# Mutating a nanobody against nucleoside 2-deoxyribosyltransferase

A glutamate on a helix stands out at this site on nucleoside 2-deoxyribosyltransferase from Atopobiaceae: the starting nanobody wraps a loop around it and hydrogen-bonds to it. All structures and binding outcomes here are computed predictions, and none is measured experimentally.

Target sequence: MSETKPEDVFRGEQCFISGPVTGVENRNKPAFDAVKKWLLYEGAEVAYNPTEDINPDISWEEAMRTCIRVLAEYPFSVLVCLPGSLESSGSTLEQSIAEALDMKIVYLDQSAVDKLKAEVGV

Starting nanobody: QVQLQESGGGLVQAGGSLRLSCAASGNISSIYFEGWYRQAPGKEREFVAAIFRKGTTGYADSVKGRFTISRDNAKNTVYLQMNSLKPEDTAVYYCASQYLKYWGQGTQVTVSS

This is the structural model for those sequences.
Amino acid sequence: MSETKPEDVFRGEQCFISGPVTGVENRNKPAFDAVKKWLLYEGAEVAYNPTEDINPDISWEEAMRTCIRVLAEYPFSVLVCLPGSLESSGSTLEQSIAEALDMKIVYLDQSAVDKLKAEVGV
Amino acid sequence: QVQLQESGGGLVQAGGSLRLSCAASGNISSIYFEGWYRQAPGKEREFVAAIFRKGTTGYADSVKGRFTISRDNAKNTVYLQMNSLKPEDTAVYYCASQYLKYWGQGTQVTVSS
């Protein structure tokens, strides 16, 4: 059995975390937080967690304008998508922008995120 | 404003194939995303397949390897080729666009054993 090192896909990368917020318990913040910690552990240079930036009292449009500005003006190389991203209007818009900007798009499955949440205690 | 119209649904035996079409009209230059979603009775609508402006595609695990999404830019039409159909694929299939803002009316797919 070979001992597999963590994949270096995130090492040195500029990561933007994308996923559903609206209608998810606690604005899905535990998942965003866990994935941010994990990306930094894996060697990502930046792991942007939009739930840290977005005041929950602002409109969807205002939140989206902030995310689009950040995504467009900072040289992100990877969009990291949480489970449910393809059912989220905000995340599908971010995925469209990422594709237009030739970013790598990575989809995390639910079991992977659940494991990460348990490991980091969030 | 974008209008989406699905077609190609029907009744098919398990193991068979269907091709769904989603014709887009209106402000089509603003389309950066088109996707197929489905809803079976008593269940929530679920993601099936997506295609982005530059042609990147994605699939739900349950359909990967069996379904293929494609686009004909000349016809402003997105296709879902569904092969090796199973009774579990029975649902109303919807086309959606523009961060899930615009939806078609749906087309029924029924897979009998």

Numbering runs sequentially along each chain, without an antibody scheme. The glutamate is target E99, held by backbone hydrogen bonds from K54, G55 and T56 in the binder's CDR2. Binder K54 also forms a salt bridge with target D102, while binder F52 lies against target Q95, S96 and E99.

In the binder's CDR1, F33 rests on target T92. Framework residues Y37 and F47 hydrogen-bond to target L86 and E87, respectively. In CDR3, Y99 meets target W60, S89 and L93, and L100 meets target E87. Every mutation is in the binder and is made on the running best, initially this design.

## Y to H at position 99

Changing Y to H at position 99 is expected to leave affinity about the same, so the running best keeps tyrosine. Histidine stays against target L93 but no longer reaches W60 or S89. This suggests that a smaller ring can do most of the job here.

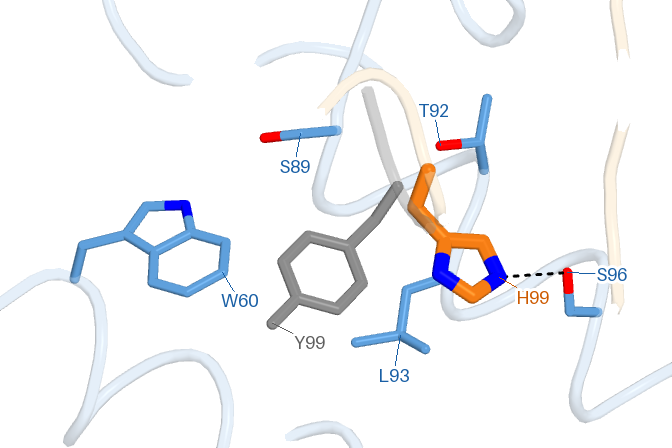
Y to H at position 99 near target W60, S89 and L93, with the old side chain gray, the new one orange and target residues blue. These views use one predicted model apiece and draw its polar contacts as dashes; some don't hold up in repeat predictions, and the text doesn't count them.

## F to L at position 52

The mutation F to L at position 52 is expected to reduce affinity. Phenylalanine covers target Q95, S96 and E99, whereas the leucine mutant cannot be placed reliably on the target. A flat ring may fit this helix surface better than a branched side chain.

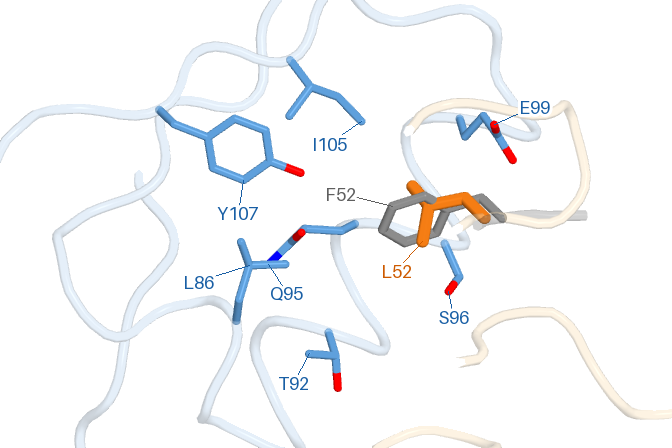
F to L at position 52, with target Q95, S96 and E99.

## F to I at position 33, T to L at position 56

Together, F to I at position 33 and T to L at position 56 are expected to hurt binding. They remove the ring resting on target T92 and the hydroxyl bonded to target E99. The mutant's position on the target is uncertain, and either loss could be responsible.

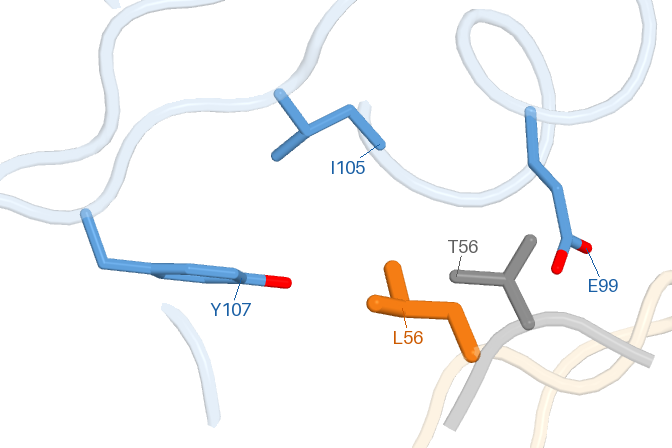
T to L at position 56 beside target E99, I105 and Y107.

## F to Q at position 52

With F to Q at position 52, reduced affinity is expected. No dependable structure shows what replaces the ring's contacts with target Q95, S96 and E99. Glutamine can hydrogen-bond to such polar neighbours, but it probably lacks the rigid surface needed to lie across them.

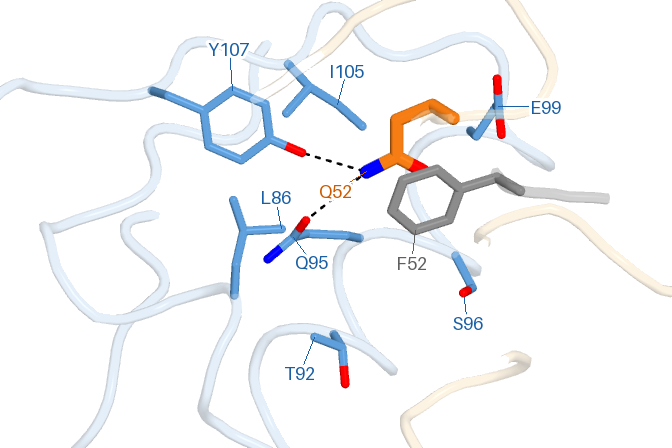
F to Q at position 52 among target L86, Q95, S96 and E99.

## G to A at position 55, L to G at position 100

Pairing G to A at position 55 with L to G at position 100 is expected to hurt. In the running best, the G55 backbone bonds to target E99 and L100 leans on target E87; the mutant's contacts are unresolved. A methyl group might strain the CDR2 turn, or losing leucine might loosen CDR3, and the pair cannot distinguish these.

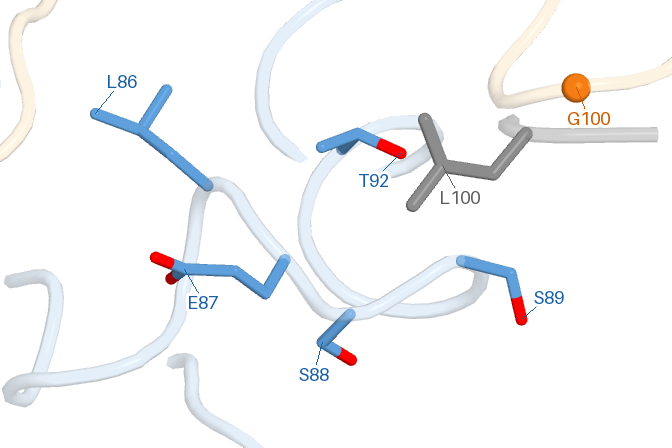
L to G at position 100 near target E87, S88 and S89.

## Q to N at position 98, Y to F at position 99

The mutant with Q to N at position 98 and Y to F at position 99 is expected to have reduced affinity. Binder Q98 has no consistent target contact, while Y99 touches target W60, S89 and L93. Both mutations are conservative, and without a reliable placement the contacts do not explain the decline.

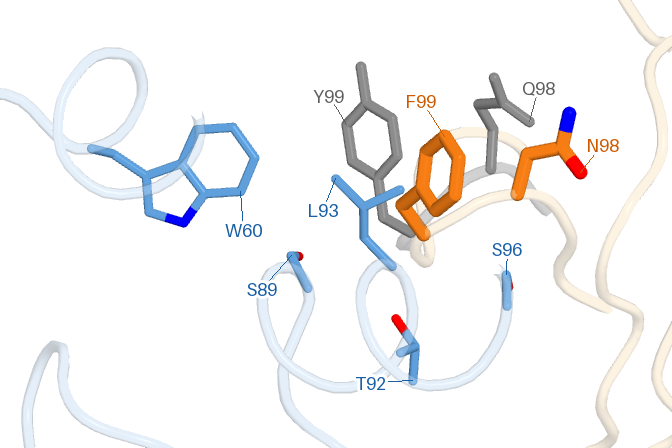
Q to N at position 98 and Y to F at position 99, with target W60, S89 and L93.

## K to D at position 54, T to S at position 56

Combining K to D at position 54 with T to S at position 56 is expected to reduce affinity. Aspartate puts a negative charge where lysine pairs with target D102, and serine trims a methyl group beside target E99. Repulsion from these acidic residues is plausible, though the binding geometry is uncertain and neither mutation is tested alone.

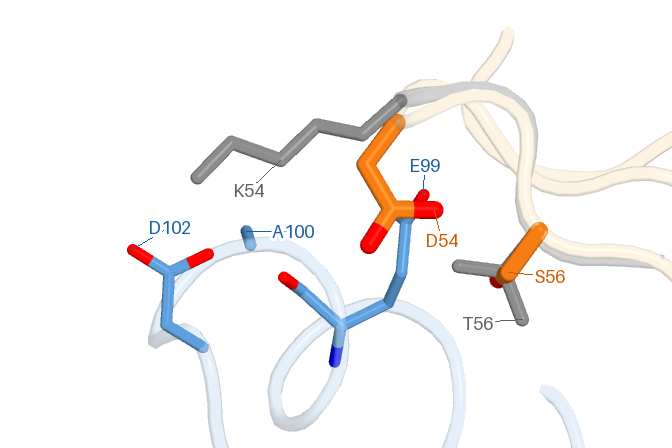
K to D at position 54 and T to S at position 56, laid onto the earlier design's pose near target E99, A100 and D102.

## F to W at position 33, F to Y at position 52

Making both F to W at position 33 and F to Y at position 52 is expected to hurt binding. The original rings sit along the target helix from T92 to E99, and the mutant has no well-defined placement. Extra bulk or the added hydroxyl may fit poorly there.

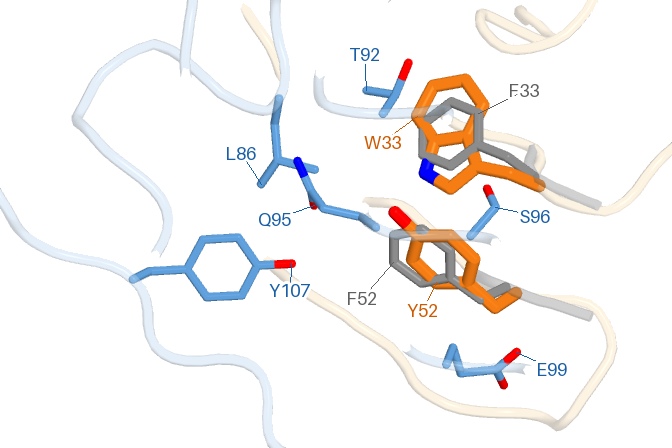
F to W at position 33 and F to Y at position 52, overlaid on the earlier design's pose with target T92, Q95, S96 and E99.

## F to I at position 33, G to T at position 55

Lower affinity is expected from F to I at position 33 plus G to T at position 55, so the starting design remains the running best. The fate of their contacts with target T92 and E99 is unclear. Isoleucine may cover the helix less well, or threonine may resist a turn that glycine adopts easily.

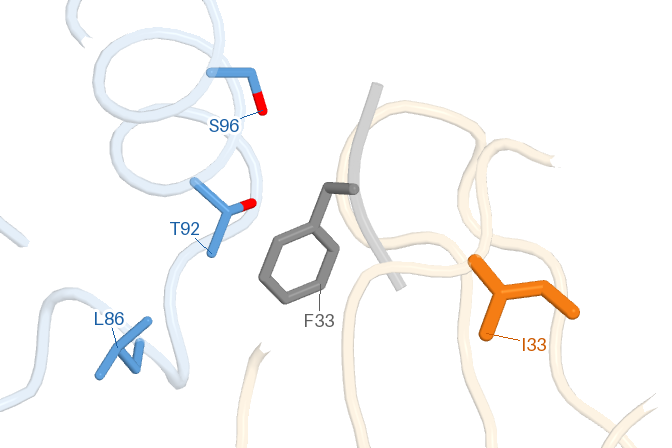
F to I at position 33, superimposed on the earlier design's pose beside target L86, T92 and S96.

## T to H at position 56

Changing T to H at position 56 is expected to enhance affinity greatly, and this mutant becomes the running best. Threonine's side-chain hydrogen bond to target E99 disappears, but the backbone bond and packing remain. Histidine also reaches target I105 and Y107 and hydrogen-bonds to Y107, while binder F52 gains contact with target L86. The likely benefit is a polar ring that extends the interface from the helix to the neighbouring strand.

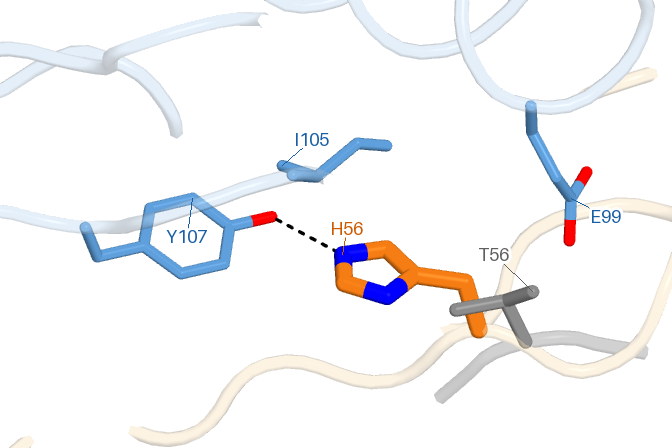
T to H at position 56 with target E99, I105 and Y107.

## Y to F at position 32

Little change in affinity is expected from Y to F at position 32, and it is not carried forward. Either ring only grazes target S96, so the hydroxyl appears to matter little in this setting.

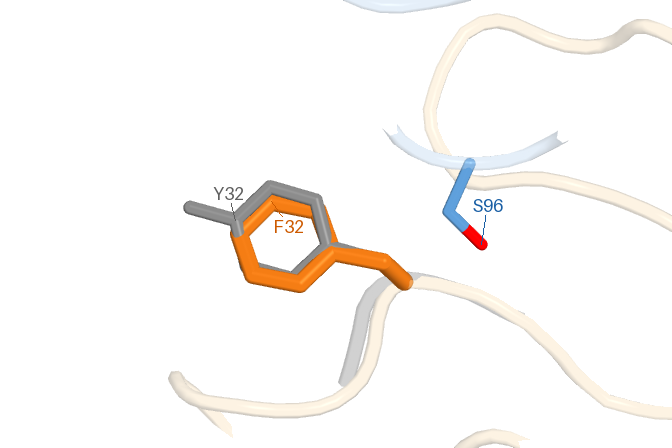
Y to F at position 32 beside target S96.

## K to H at position 54

The mutation K to H at position 54 is expected to hurt binding badly. Histidine keeps the backbone bond and packing with target E99 and touches target A100, but the salt bridge to target D102 is gone. Being shorter and mostly neutral, it probably cannot replace lysine's positive charge at this acidic patch.

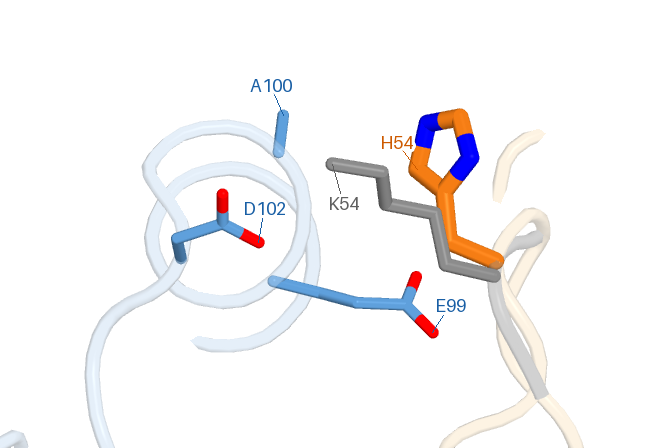
K to H at position 54 with target E99, A100 and D102.

## G to A at position 58

Switching G to A at position 58 is expected to help, and A58 joins H56 in the running best. Glycine only brushes target L86, whereas alanine sits against target Y107. Its methyl group seems to fill a small gap beside the ring that binder H56 already engages.

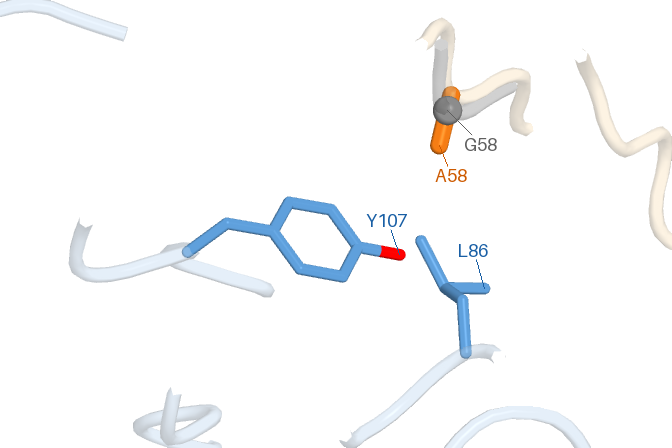
G to A at position 58 near target L86 and Y107.

## F to A at position 52

A steep reduction in affinity is expected from F to A at position 52. Phenylalanine now lies on target L86, Q95 and S96, and without it no trustworthy complex emerges. Alanine probably leaves a hollow in the middle of the interface.

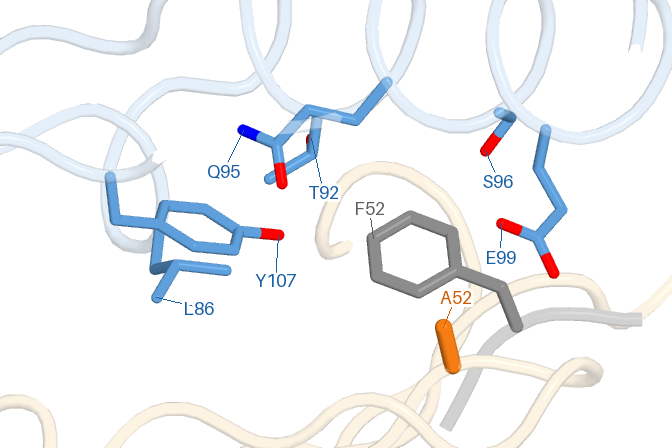
F to A at position 52 among target L86, Q95 and S96.

## A to R at position 50

Changing A to R at position 50 is expected to reduce affinity sharply. Alanine makes only glancing contact with target L86, and the arginine mutant cannot be positioned with confidence. There may be too little room for a long, charged side chain.

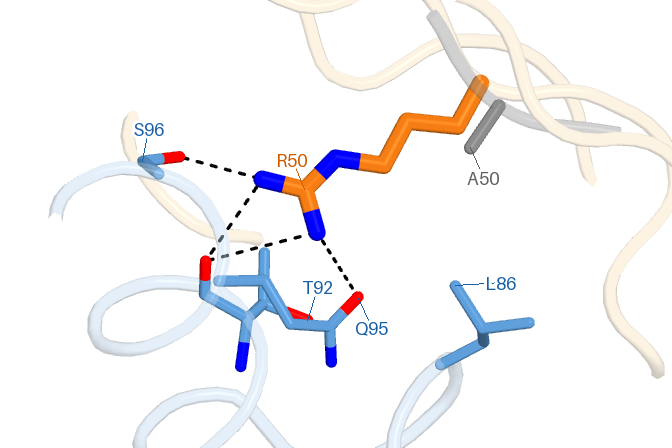
A to R at position 50 with target L86, T92, Q95 and S96.

## A to Y at position 50

The mutation A to Y at position 50 is expected to hurt severely. Alanine's light touch on target L86 again gives way to an uncertain complex. Since arginine and tyrosine differ in chemistry but fare alike, bulk is the likeliest shared problem.

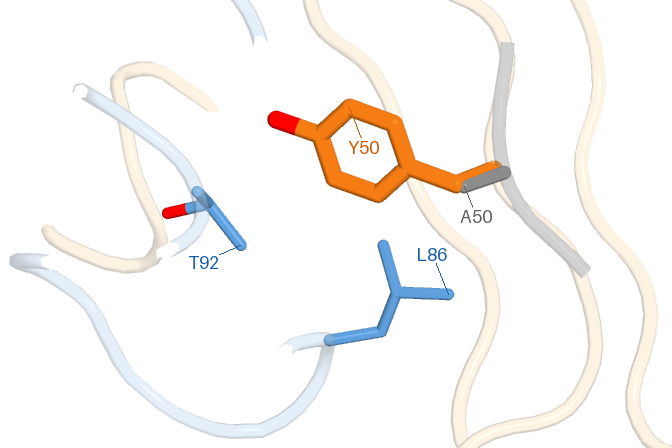
A to Y at position 50 beside target L86 and T92.

## A to Y at position 58

With A to Y at position 58, affinity is expected to be greatly reduced. Tyrosine keeps contact with target Y107 and adds target L86, and binder K54 gains a hydrogen bond to the backbone of target A100. However, binder H56 loses its packing on target I105 and Y107 and its hydrogen bond to Y107. The large ring appears to displace a neighbour's more valuable contacts.

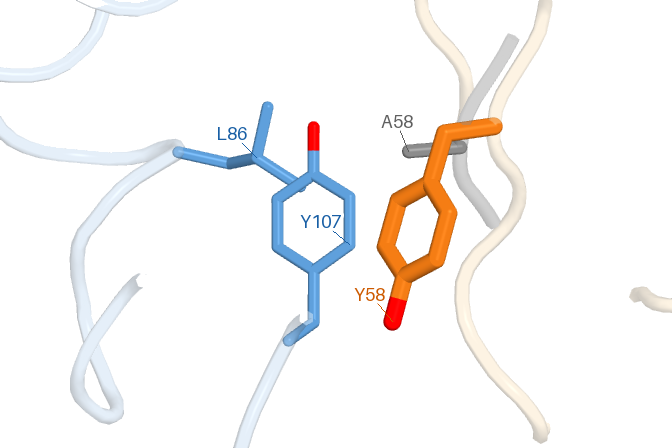
A to Y at position 58 with target L86 and Y107.

## F to L at position 52, alongside H56 and A58

On the present running best, F to L at position 52 is expected to reduce affinity markedly. Leucine touches target Q95, S96 and E99 but gives up target L86, which binder F33 now contacts. Binder H56 also stops packing against target Y107. The phenylalanine ring may therefore both cover the helix and help position the rest of CDR2.

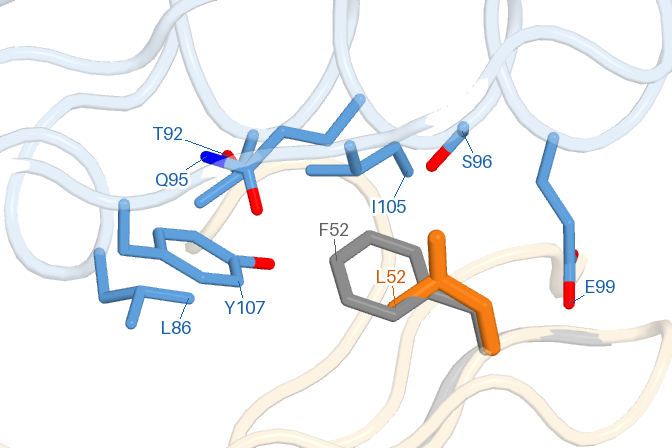
F to L at position 52 near target L86, Q95, S96, E99 and Y107.

## Y to F at position 32, T to I at position 57

Together, Y to F at position 32 and T to I at position 57 are expected to enhance affinity, and both enter the running best. Binder F32 settles against target L93 and S96, where tyrosine only skims S96. Position 57 has no lasting target contact before or after, so any effect there is probably indirect. F32 alone makes little predicted difference on the earlier design lacking A58, and I57 is never tested alone, so neither can take sole credit.

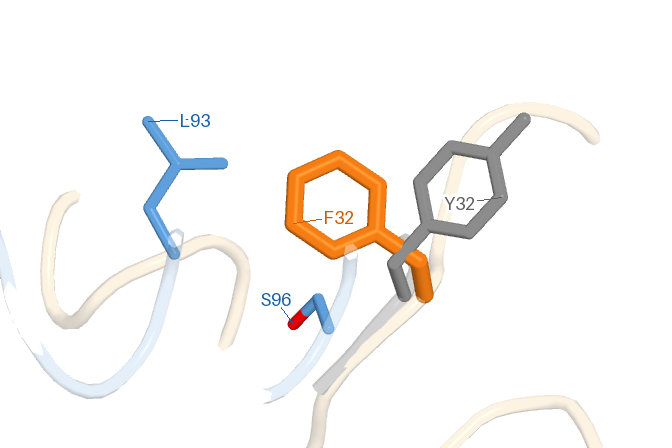
Y to F at position 32 with target L93 and S96.

## The design with F32, H56, I57 and A58

The overall best design is: QVQLQESGGGLVQAGGSLRLSCAASGNISSIFFEGWYRQAPGKEREFVAAIFRKGHIAYADSVKGRFTISRDNAKNTVYLQMNSLKPEDTAVYYCASQYLKYWGQGTQVTVSS

It carries Y to F at position 32, T to H at position 56, T to I at position 57 and G to A at position 58. These are expected to enhance affinity greatly over the start, and the interface is modelled with confidence.

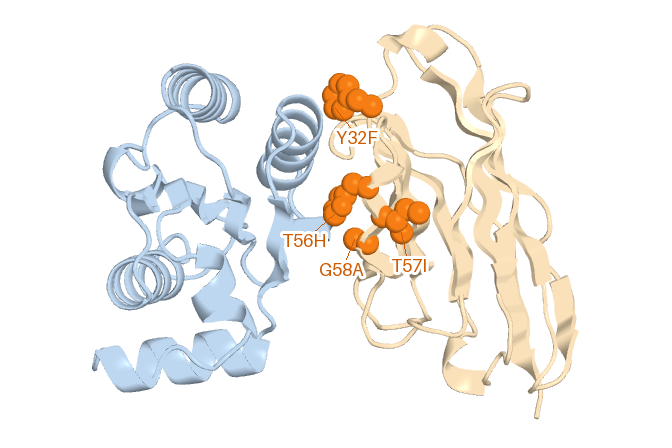
The whole final complex, with the target pale blue, the binder pale orange and side chains that differ from the start as orange spheres.

## What this target wants from a binder

The predictions favor an interface centred on CDR2, with the backbone of binder residues 53 to 56 hydrogen-bonded to target E99. Around that anchor they favor phenylalanine at 52 across the helix, positively charged lysine at 54 for target D102, and histidine at 56 to reach target I105 and Y107. Position 58 does best with alanine, which touches target Y107 while leaving the histidine's contacts intact.

Binder F32 and F33 cover target T92, L93 and S96, with F32 favored in the company of I57. Framework Y37 and F47 hold target L86 and E87, though neither is varied. Binder Y99 and L100 complete the contact surface, and position 99 tolerates histidine.

The predictions argue against smaller, nonaromatic side chains at 52, loss of the positive charge at 54, and bulk at 50 or 58. Keeping binder F33, G55 and L100 also looks prudent, although that evidence comes only from paired mutations.